Changing an antibody against VirS

The target is the HTH-type transcriptional regulator VirS from Acinetobacter stercoris, possibly a single domain of it: MFIEELNQNIIKSISENKPSIQYVSQAMGISVRVLQNKLKLLDTSFVDELSMIRKNLAYKYLQNTNLSISEIAVLLAYKEQPSFNRSFKQWTGVTPLEWRGFVA

The starting antibody Fv, each chain numbered sequentially: VH: QVQLQQSGSELVRPGASVKLSCKASGYTFTKYYMHWVKQRPGQGLEWIGTIVPKKGKAYYDEKFKNKATLTVDTSSSTAFMQLSSLTSEDSAVYFCTRFPPPGLNSDVPIYWGQGTLVTVSA VL: QAVVTQESALTTSPGETVTLTCRSSTGSVTRHMKLNWVQEKPDHFFTGLIGDATNRVPGVPARFSGSLIGHKAALTITGAQTEDESVYFCALFNITQGVFGGGTKLTVL

Predicted starting complex, target first:
């Protein structure tokens, strides 16, 4: 229930290029502090949950070879491709381009 | 039926090299990653590295990057690990293990080879 | 550099429910890496039990289940049997890294 609502609002915030805890908490009708406390009880954080959603979306987009890496970075609400590359490498150990070459 | 058949045990002298093999069958070799793992007697497991067969790209734990070399022959569906400059610390059982590609599905069938014993005489 | 922590030993009895735990020293690493449970039987026989934290490998008995809540993974054996006496390893992998826990020796008395 809470996690499903959080995930839906994080996905929406990505599509609107505003993936921040302030934007998501406002969309959920709760304060940032309440959101942080609920996540702490679940042994997680907003940054962690955003990262998991971005990672799963990235896997999906990368399988579509018609999308460039820079286009995927924009779809995931990164300001620039190098930021996406660094995050993806932190998550998986390789760059998005390398992953695409191993899988797609 | 997935099988990972590893080469037979090796008895080698210090300073020599040895090349171990892991022949895969029952699946598309280039669609999965192969990890190599070391187990010394009475001890836990250490990760050596990963080979990506589609590209022949290998990644190593820092401890092993000057010890192990991972390669593949996709035409024979075989992964190889060469261990160089052998010492008594390299005496162990070595396993290949197949893991699914990250991100494509949540089904994670883990298959292990039977292991290859390497004994460095000292 | 991640360190994976497991109980060194646990004792249970036939029919009891027992839970083995696995936690990484860097919690986000646990969530991003594929977490697996592997059983070591005699003579270096390793078999996968649980992949991606919760996915039971086909052929593994239903009494084995995996969970991941936050940064803590668990392997639960519901109704332990004497044949479950083994060493259980937690393993974290991605493409470029792998880390094993020290293993939990489960004794079933």
């Amino acid at each position: 229930m809470f996690i499903e609502e959080l995930n839906q609002n994080i996905i929406k915030s990505i599509s609107e290029n505003k993936p921040s805890i302030q934007y998501v908490s406002q969309a959920m009708g709760i304060s940032v502090r309440v959101l942080q406390n609920k996540l702490k009880l679940l042994d997680t954080s907003f940054v962690d949950e955003l990262s998991m959603i971005r990672k799963n979306l990235a896997y999906k987009y990368l399988q579509n070879t018609n999308l460039s890496i820079s286009e995927i970075a924009v779809l995931l609400a990164y300001k620039e491709q190098p930021s996406f590359n660094r995050s993806f490498k932190q998550w998986t150990g390789v760059t998005p381009l390398e992953w695409r070459g191993f899988v797609a | 039926q997935v099988q990972l058949q590893q080469s037979g045990s090796e008895l080698v002298r210090p300073g020599a090299s040895v090349k171990l093999s892991c022949k895969a069958s029952g699946y598309t070799f280039t669609k999965y990653y192969m990890h190599w793992v070391k187990q010394r007697p009475g001890q836990g497991l250490e990760w050596i590295g990963t080979i990506v067969p589609k590209k022949g790209k290998a990644y190593y734990d820092e401890k092993f990057k000057n010890k192990a070399t991972l390669t593949v022959d996709t035409s024979s569906s075989t992964a190889f690990m060469q261990l160089s400059s052998l010492t008594s610390e390299d005496s162990a059982v070595y396993f290949c293990t197949r893991f699914p590609p990250p991100g494509l599905n949540s089904d994670v069938p883990i298959y292990w080879g039977q292991g290859t014993l390497v004994t460095v005489s000292a | 550099q991640a360190v994976v922590t497991q109980e060194s030993a646990l004792t249970t009895s036939p029919g009891e429910t027992v839970t083995l735990t696995c936690r990484s020293s860097t919690g986000s690493v646990t969530r991003h890496m594929k977490l697996n449970w592997v059983q070591e039987k005699p003579d270096h026989f390793f078999t996968g039990l649980i992949g991606d934290a919760t996915n039971r490998v086909p052929g593994v008995p239903a009494r084995f289940s995996g969970s991941l809540i936050g940064h803590k993974a668990a392997l639960t054996i519901t109704g332990a049997q004497t044949e479950d006496e083994s060493v259980y390893f937690c393993a974290l992998f991605n493409i470029t890294q792998g880390v094993f826990g020290g293993g939990t020796k489960l004794t079933v008395l």

Every structure and outcome here is computed, and none has been confirmed by experiment.

1. Light-chain Lys34, in CDR-L1, has no steady contact with the target. What does serine in its place do to complex formation? Complex formation is predicted to be favoured. Serine makes no steady contact either, so the interface contacts leave the gain unexplained. This variant becomes the template, the design on which further changes are made.

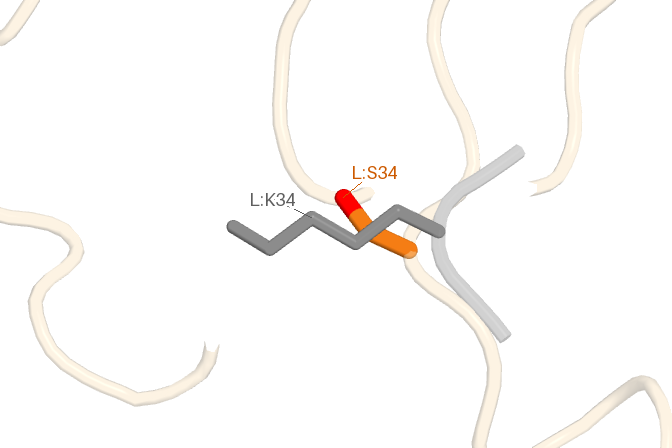
Serine in place of light-chain Lys34, with the old side chain gray and the new one orange; target residues, blue in these close-ups, are too distant to appear. Throughout, dashed lines are the polar contacts of just the one model drawn; only those that persist from model to model count as bonds in the text.

2. Light-chain His32, in CDR-L1, lies against target Ser51, Met52, Lys55 and Trp91, and hydrogen-bonds to Lys55 through side chain and backbone. Does phenylalanine in its place reduce affinity? No, predicted affinity seems steady, and the template stays. Phenylalanine keeps the backbone bond and most of the packing, suggesting that a ring matters more here than the side-chain bond.

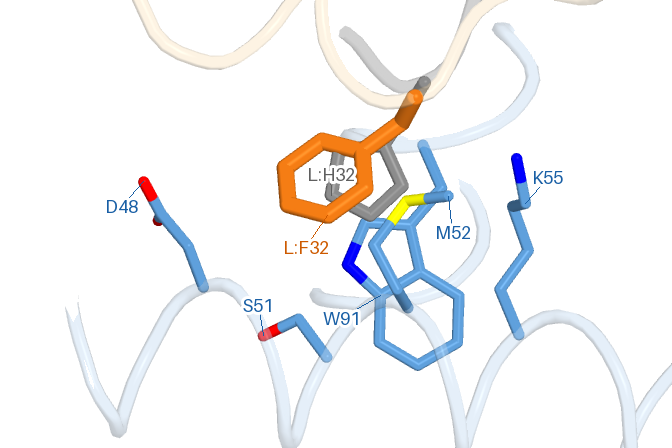
Phenylalanine in place of light-chain His32, with target Ser51, Met52, Lys55 and Trp91.

3. Heavy-chain Tyr33, in CDR-H1, rests on target Phe102 and Val103. Light-chain Arg31, in CDR-L1, hydrogen-bonds to target Thr44, forms a salt bridge with Glu49 and touches Met52. With serine in place of Tyr33 and glutamate in place of Arg31, does the variant hold on as well? No, it is predicted to hold on far less well. Serine only grazes Phe102, glutamate finds no steady partner, and the antibody shifts position. Lost packing and repulsion from Glu49 may both contribute.

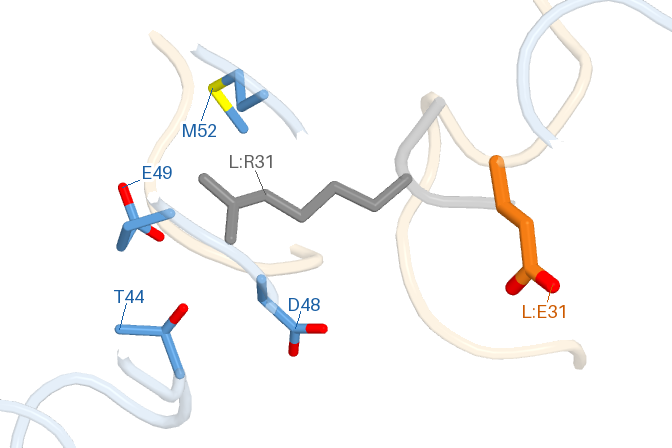
Glutamate in place of light-chain Arg31, with target Thr44, Asp48, Glu49 and Met52.

4. Light-chain Asn94, in CDR-L3, sits against target Thr92. Could valine in its place cost some grip? Yes, the modelled grip loosens. Valine still meets Thr92, though heavy-chain Lys55 leaves target Gly101. The contacts offer no clear reason for the loss.

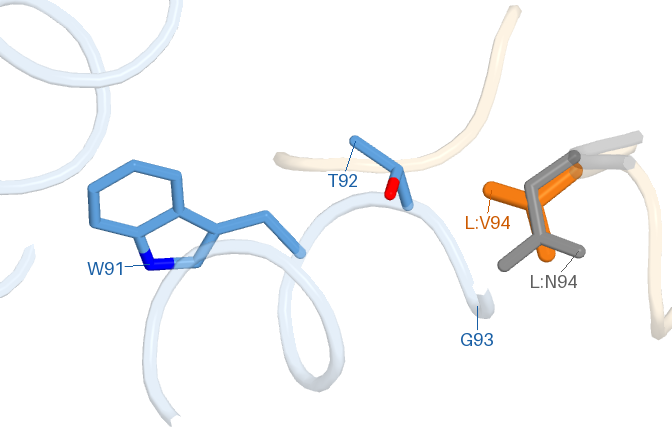
Valine in place of light-chain Asn94, with target Trp91, Thr92 and Gly93.

5. In CDR-H3, heavy-chain Pro101 touches target Val103, while heavy-chain Gly103 skims target Tyr59, Gln63 and Trp99. Light-chain Thr96, in CDR-L3, meets target Gly93. How does complex formation respond to isoleucine in place of Pro101, proline in place of Gly103 and serine in place of Thr96? It is predicted to be favoured, and this becomes the template. Isoleucine keeps the Val103 contact, proline settles against Tyr59 and Trp99, and serine hydrogen-bonds to the Gly93 backbone. Better packing and the new bond could each help, but their shares cannot be separated.

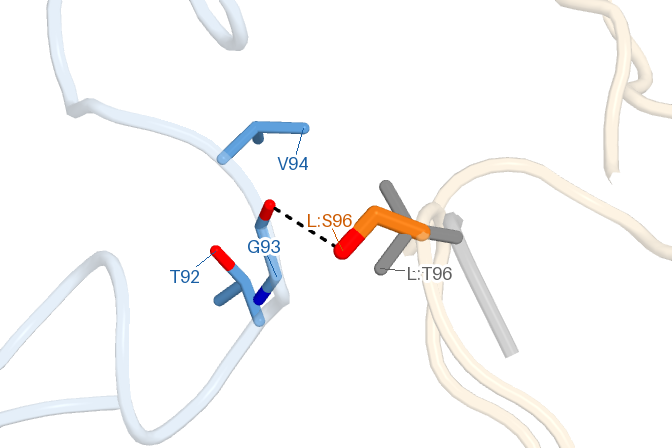
Serine in place of light-chain Thr96, with target Thr92, Gly93 and Val94.

6. In CDR-H2, heavy-chain Lys55 lies on target Gly101 and Phe102, and heavy-chain Tyr59 on target Val94. Light-chain Ser96 bonds to target Gly93. Do aspartate in place of Lys55, lysine in place of Tyr59 and glutamine in place of Ser96 reduce affinity? Yes, predicted affinity falls sharply. Aspartate scarcely reaches Phe102, lysine has no steady contact, and glutamine touches Gly93 without bonding. The loss may be spread across these sites.

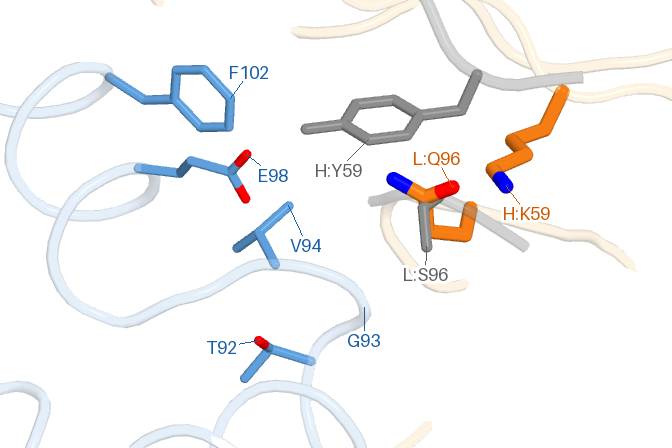
Glutamine in place of light-chain Ser96 and lysine in place of heavy-chain Tyr59, with target Gly93, Val94 and Phe102.

7. Heavy-chain Phe99, in CDR-H3, makes no lasting target contact. With aspartate in its place, does the variant hold on as well? No, its predicted hold is weaker. Aspartate also stays clear of the target, so contacts give no explanation. Perhaps the ring supports the loop from within.

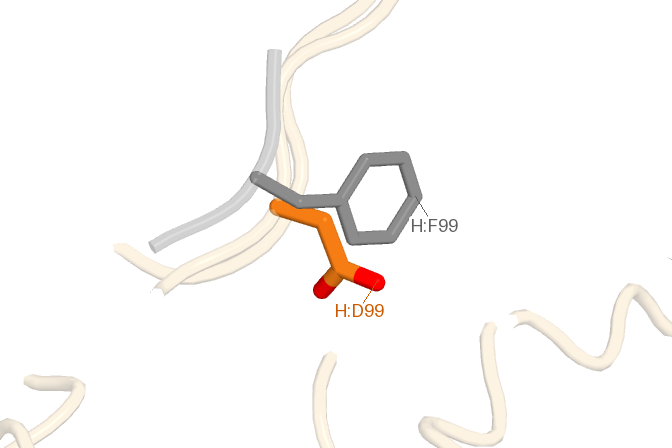
Aspartate in place of heavy-chain Phe99, with no target residue near enough to draw.

8. In light-chain CDR-L1, Ser28 brushes target Asp48, Arg31 pairs with target Glu49, and His32 lies against target Ser51, Met52, Lys55 and Trp91. Could asparagine in place of Ser28, phenylalanine in place of Arg31 and glutamate in place of His32 cost some grip? Yes, the modelled grip loosens greatly. Asparagine loses contact, phenylalanine takes over much of the histidine's site, and glutamate moves to target Gln90. A ring still fills that site, but the rearranged loop lacks the salt bridge, a plausible part of the cost.

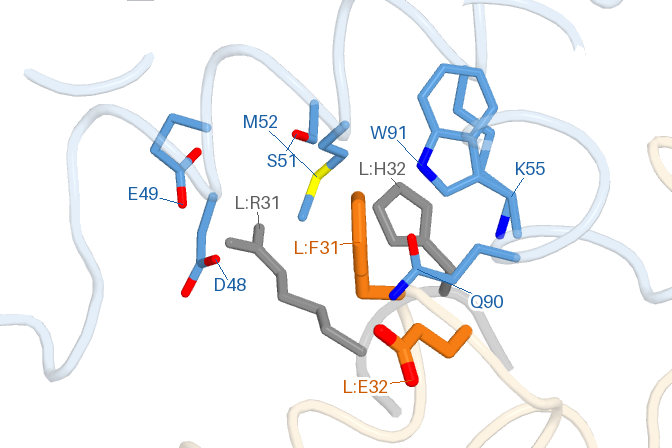
Phenylalanine in place of light-chain Arg31 and glutamate in place of His32, with target Glu49, Met52, Gln90 and Trp91.

9. Heavy-chain Val52, in CDR-H2, presses on target Phe102. What does serine in its place do to complex formation? It is predicted to be strongly disfavoured. Serine still touches Phe102, but CDR-H3 loses contacts with target Val103 and Tyr59. A small polar group is probably a poorer partner for the ring.

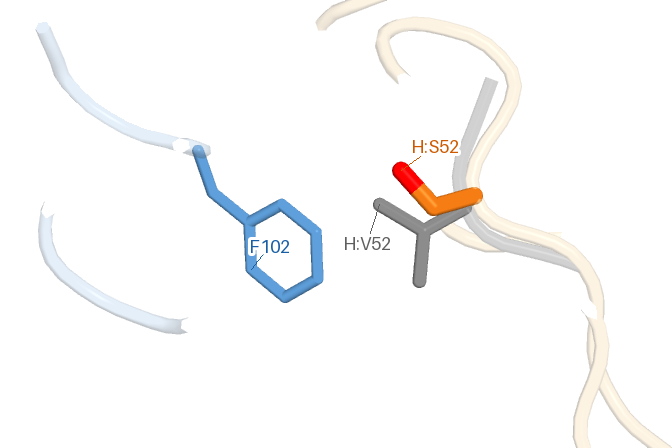
Serine in place of heavy-chain Val52, with target Phe102.

10. Heavy-chain Pro103 rests on target Tyr59 and Trp99, and light-chain Ser28 grazes target Asp48. Light-chain Ile95, in CDR-L3, touches target Val94 and shares a backbone hydrogen bond with Thr92. Do serine in place of Pro103, asparagine in place of Ser28 and serine in place of Ile95 reduce affinity? Yes, predicted affinity drops steeply. Asparagine meets Asp48 and Ser95 retains the isoleucine's contacts, but Ser103 hardly reaches Tyr59 and leaves Trp99. Reduced nonpolar surface is a possible cause, though no change is isolated.

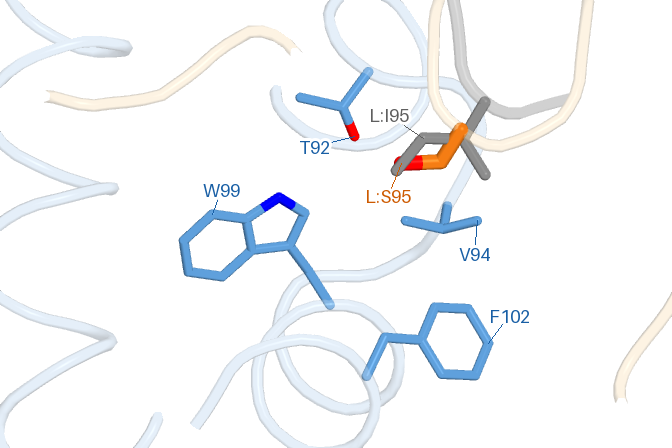
Serine in place of light-chain Ile95, with target Thr92, Val94, Trp99 and Phe102.

11. Heavy-chain Pro102, in CDR-H3, touches target Tyr59 and bonds through its backbone to target Trp99. Light-chain Phe93, in CDR-L3, has no steady target contact. With asparagine in place of Pro102 and leucine in place of Phe93, does the variant hold on as well? Yes, it is predicted to hold on even better, and it becomes the template. Leucine stays off the target, while asparagine lies against Trp99. Heavy-chain Ile101 now packs against Trp99 and supplies the backbone bond, and heavy-chain Leu104 reaches target Asn56. The loop may be better seated, although either change could be responsible.

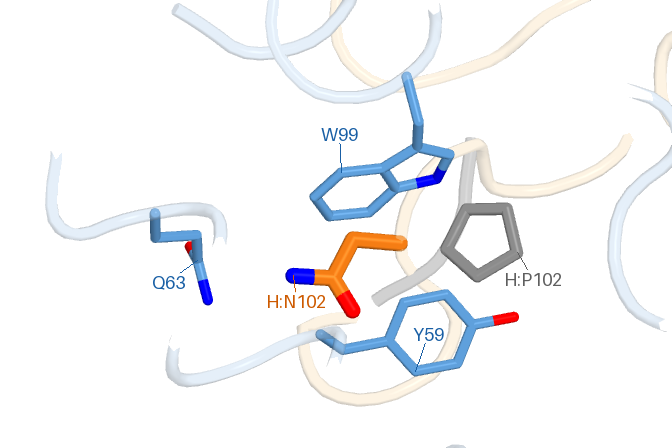
Asparagine in place of heavy-chain Pro102, with target Tyr59, Gln63 and Trp99.

12. Heavy-chain Lys55 now has no steady target contact. Could arginine in its place cost some grip? No, the modelled grip stays about as before, and the template is kept. Arginine merely brushes target Gly101, so swapping one positive side chain for another probably matters little here.

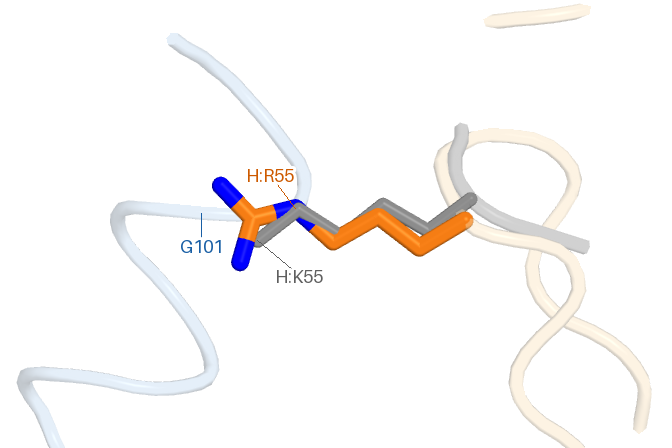
Arginine in place of heavy-chain Lys55, with target Gly101.

13. In heavy-chain CDR-H3, Ile101 engages target Trp99, Phe102 and Val103, Asn102 touches Trp99, and Leu104 lies along target Asn56, Tyr59 and Lys60. How do prolines in place of Ile101 and Asn102, with phenylalanine in place of Leu104, affect complex formation? It is predicted to be strongly disfavoured. Pro101 only skims Val103, Pro102 meets Tyr59, phenylalanine finds no steady contact, and heavy-chain Asn105 loses its bond to target Gln63. The proline-rich loop may be too constrained to fit, or the phenylalanine too bulky.

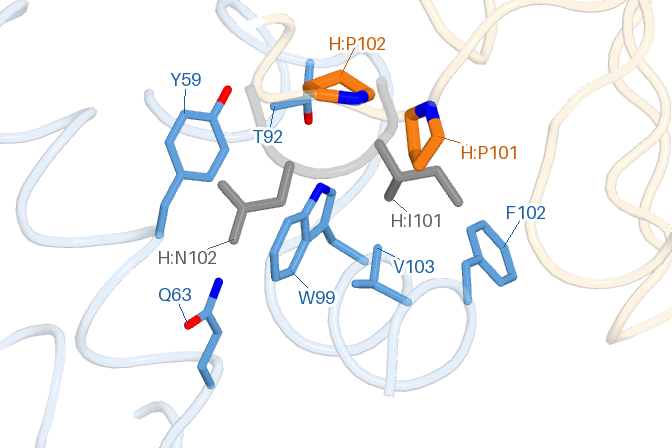
Prolines in place of heavy-chain Ile101 and Asn102, with target Tyr59, Trp99, Phe102 and Val103.

14. Light-chain Ile95 still touches target Val94 and bonds to the Thr92 backbone. Does lysine in its place reduce affinity? Yes, predicted affinity seems to fall sharply. The complex cannot be modelled reliably, so the new contacts are unknown. A long, charged side chain may suit this largely nonpolar spot poorly.

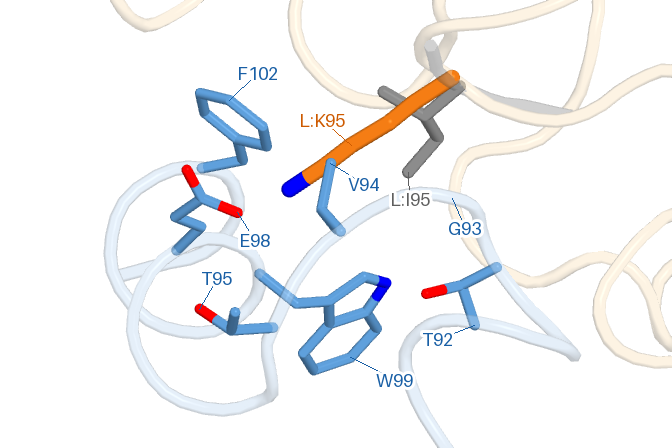
Lysine in place of light-chain Ile95, laid onto the template's pose, with target Thr92, Val94, Trp99 and Phe102.

15. Heavy-chain Val52 rests on target Phe102, and light-chain Ser96 bonds to target Gly93. With isoleucine in place of Val52 and lysine in place of Ser96, does the variant hold on as well? No, its predicted hold is much weaker. Both new residues touch the same partners, but the Gly93 bond disappears, as it did with glutamine. That loss may matter, and so may crowding by isoleucine.

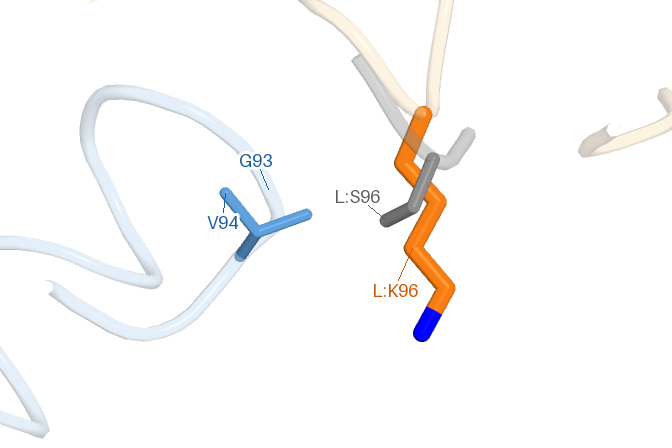
Lysine in place of light-chain Ser96, with target Gly93 and Val94.

16. Light-chain Arg31 pairs with target Glu49 and lies against Met52. Could leucine in its place cost some grip? Yes, the modelled grip loosens, and the template stands. Leucine touches target Asp48 instead, and new polar contacts from light-chain Arg23 and His71 apparently fail to compensate. Every replacement tried for Arg31 loses the salt bridge, and this lone change best supports the value of a positive charge here.

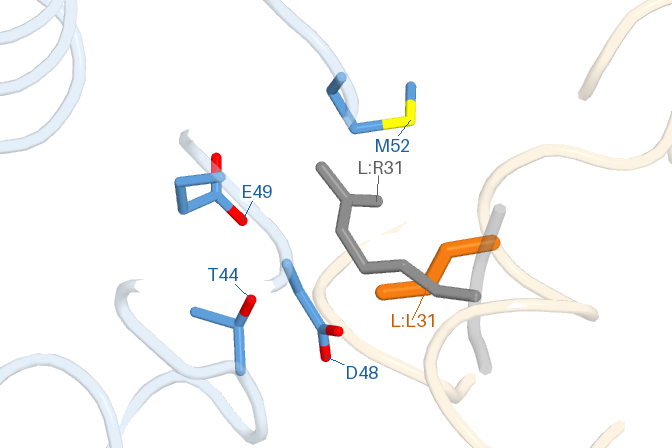
Leucine in place of light-chain Arg31, with target Thr44, Asp48, Glu49 and Met52.

The best design is variant 11, predicted to bind far better than the start and with a confidently modelled interface. It carries heavy-chain Ile101, Asn102 and Pro103, and light-chain Ser34, Leu93 and Ser96: VH: QVQLQQSGSELVRPGASVKLSCKASGYTFTKYYMHWVKQRPGQGLEWIGTIVPKKGKAYYDEKFKNKATLTVDTSSSTAFMQLSSLTSEDSAVYFCTRFPINPLNSDVPIYWGQGTLVTVSA VL: QAVVTQESALTTSPGETVTLTCRSSTGSVTRHMSLNWVQEKPDHFFTGLIGDATNRVPGVPARFSGSLIGHKAALTITGAQTEDESVYFCALLNISQGVFGGGTKLTVL

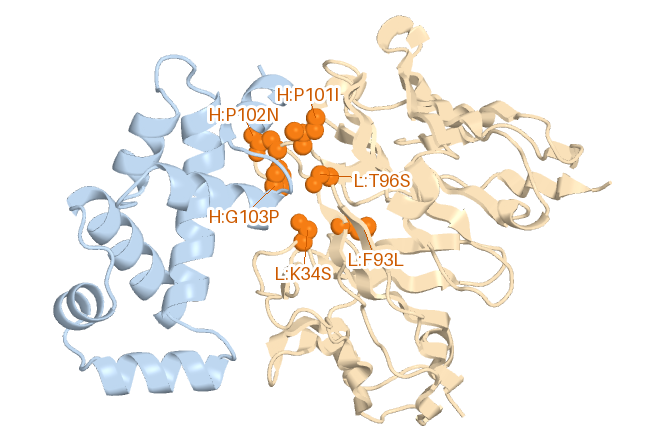
The final complex, with the target pale blue, the antibody pale orange and side chains that differ from the start as orange spheres.

What does this target want? The predictions favour nonpolar cover for target Trp99, Phe102 and Val103, supplied by heavy-chain Val52 and Ile101. They favour a CDR-H3 that also sets Asn102 against target Trp99, Pro103 and Leu104 against target Tyr59, and Asn105 within bonding reach of target Gln63, though these residues were never tested singly.

On the light chain, they favour arginine at 31 facing target Glu49, and a ring at 32 against target Ser51 and Trp91. Along target Thr92 to Val94, they favour light-chain asparagine at 94, isoleucine at 95 and a small hydrogen-bonding residue at 96.

They disfavour serine at heavy-chain 52, aspartate at heavy-chain 99, leucine at light-chain 31, valine at light-chain 94 and lysine at light-chain 95. Less certainly, since other changes came with them, they count against acidic residues at light-chain 31 or 32, long side chains at light-chain 96, and a run of prolines at heavy-chain 101 to 103.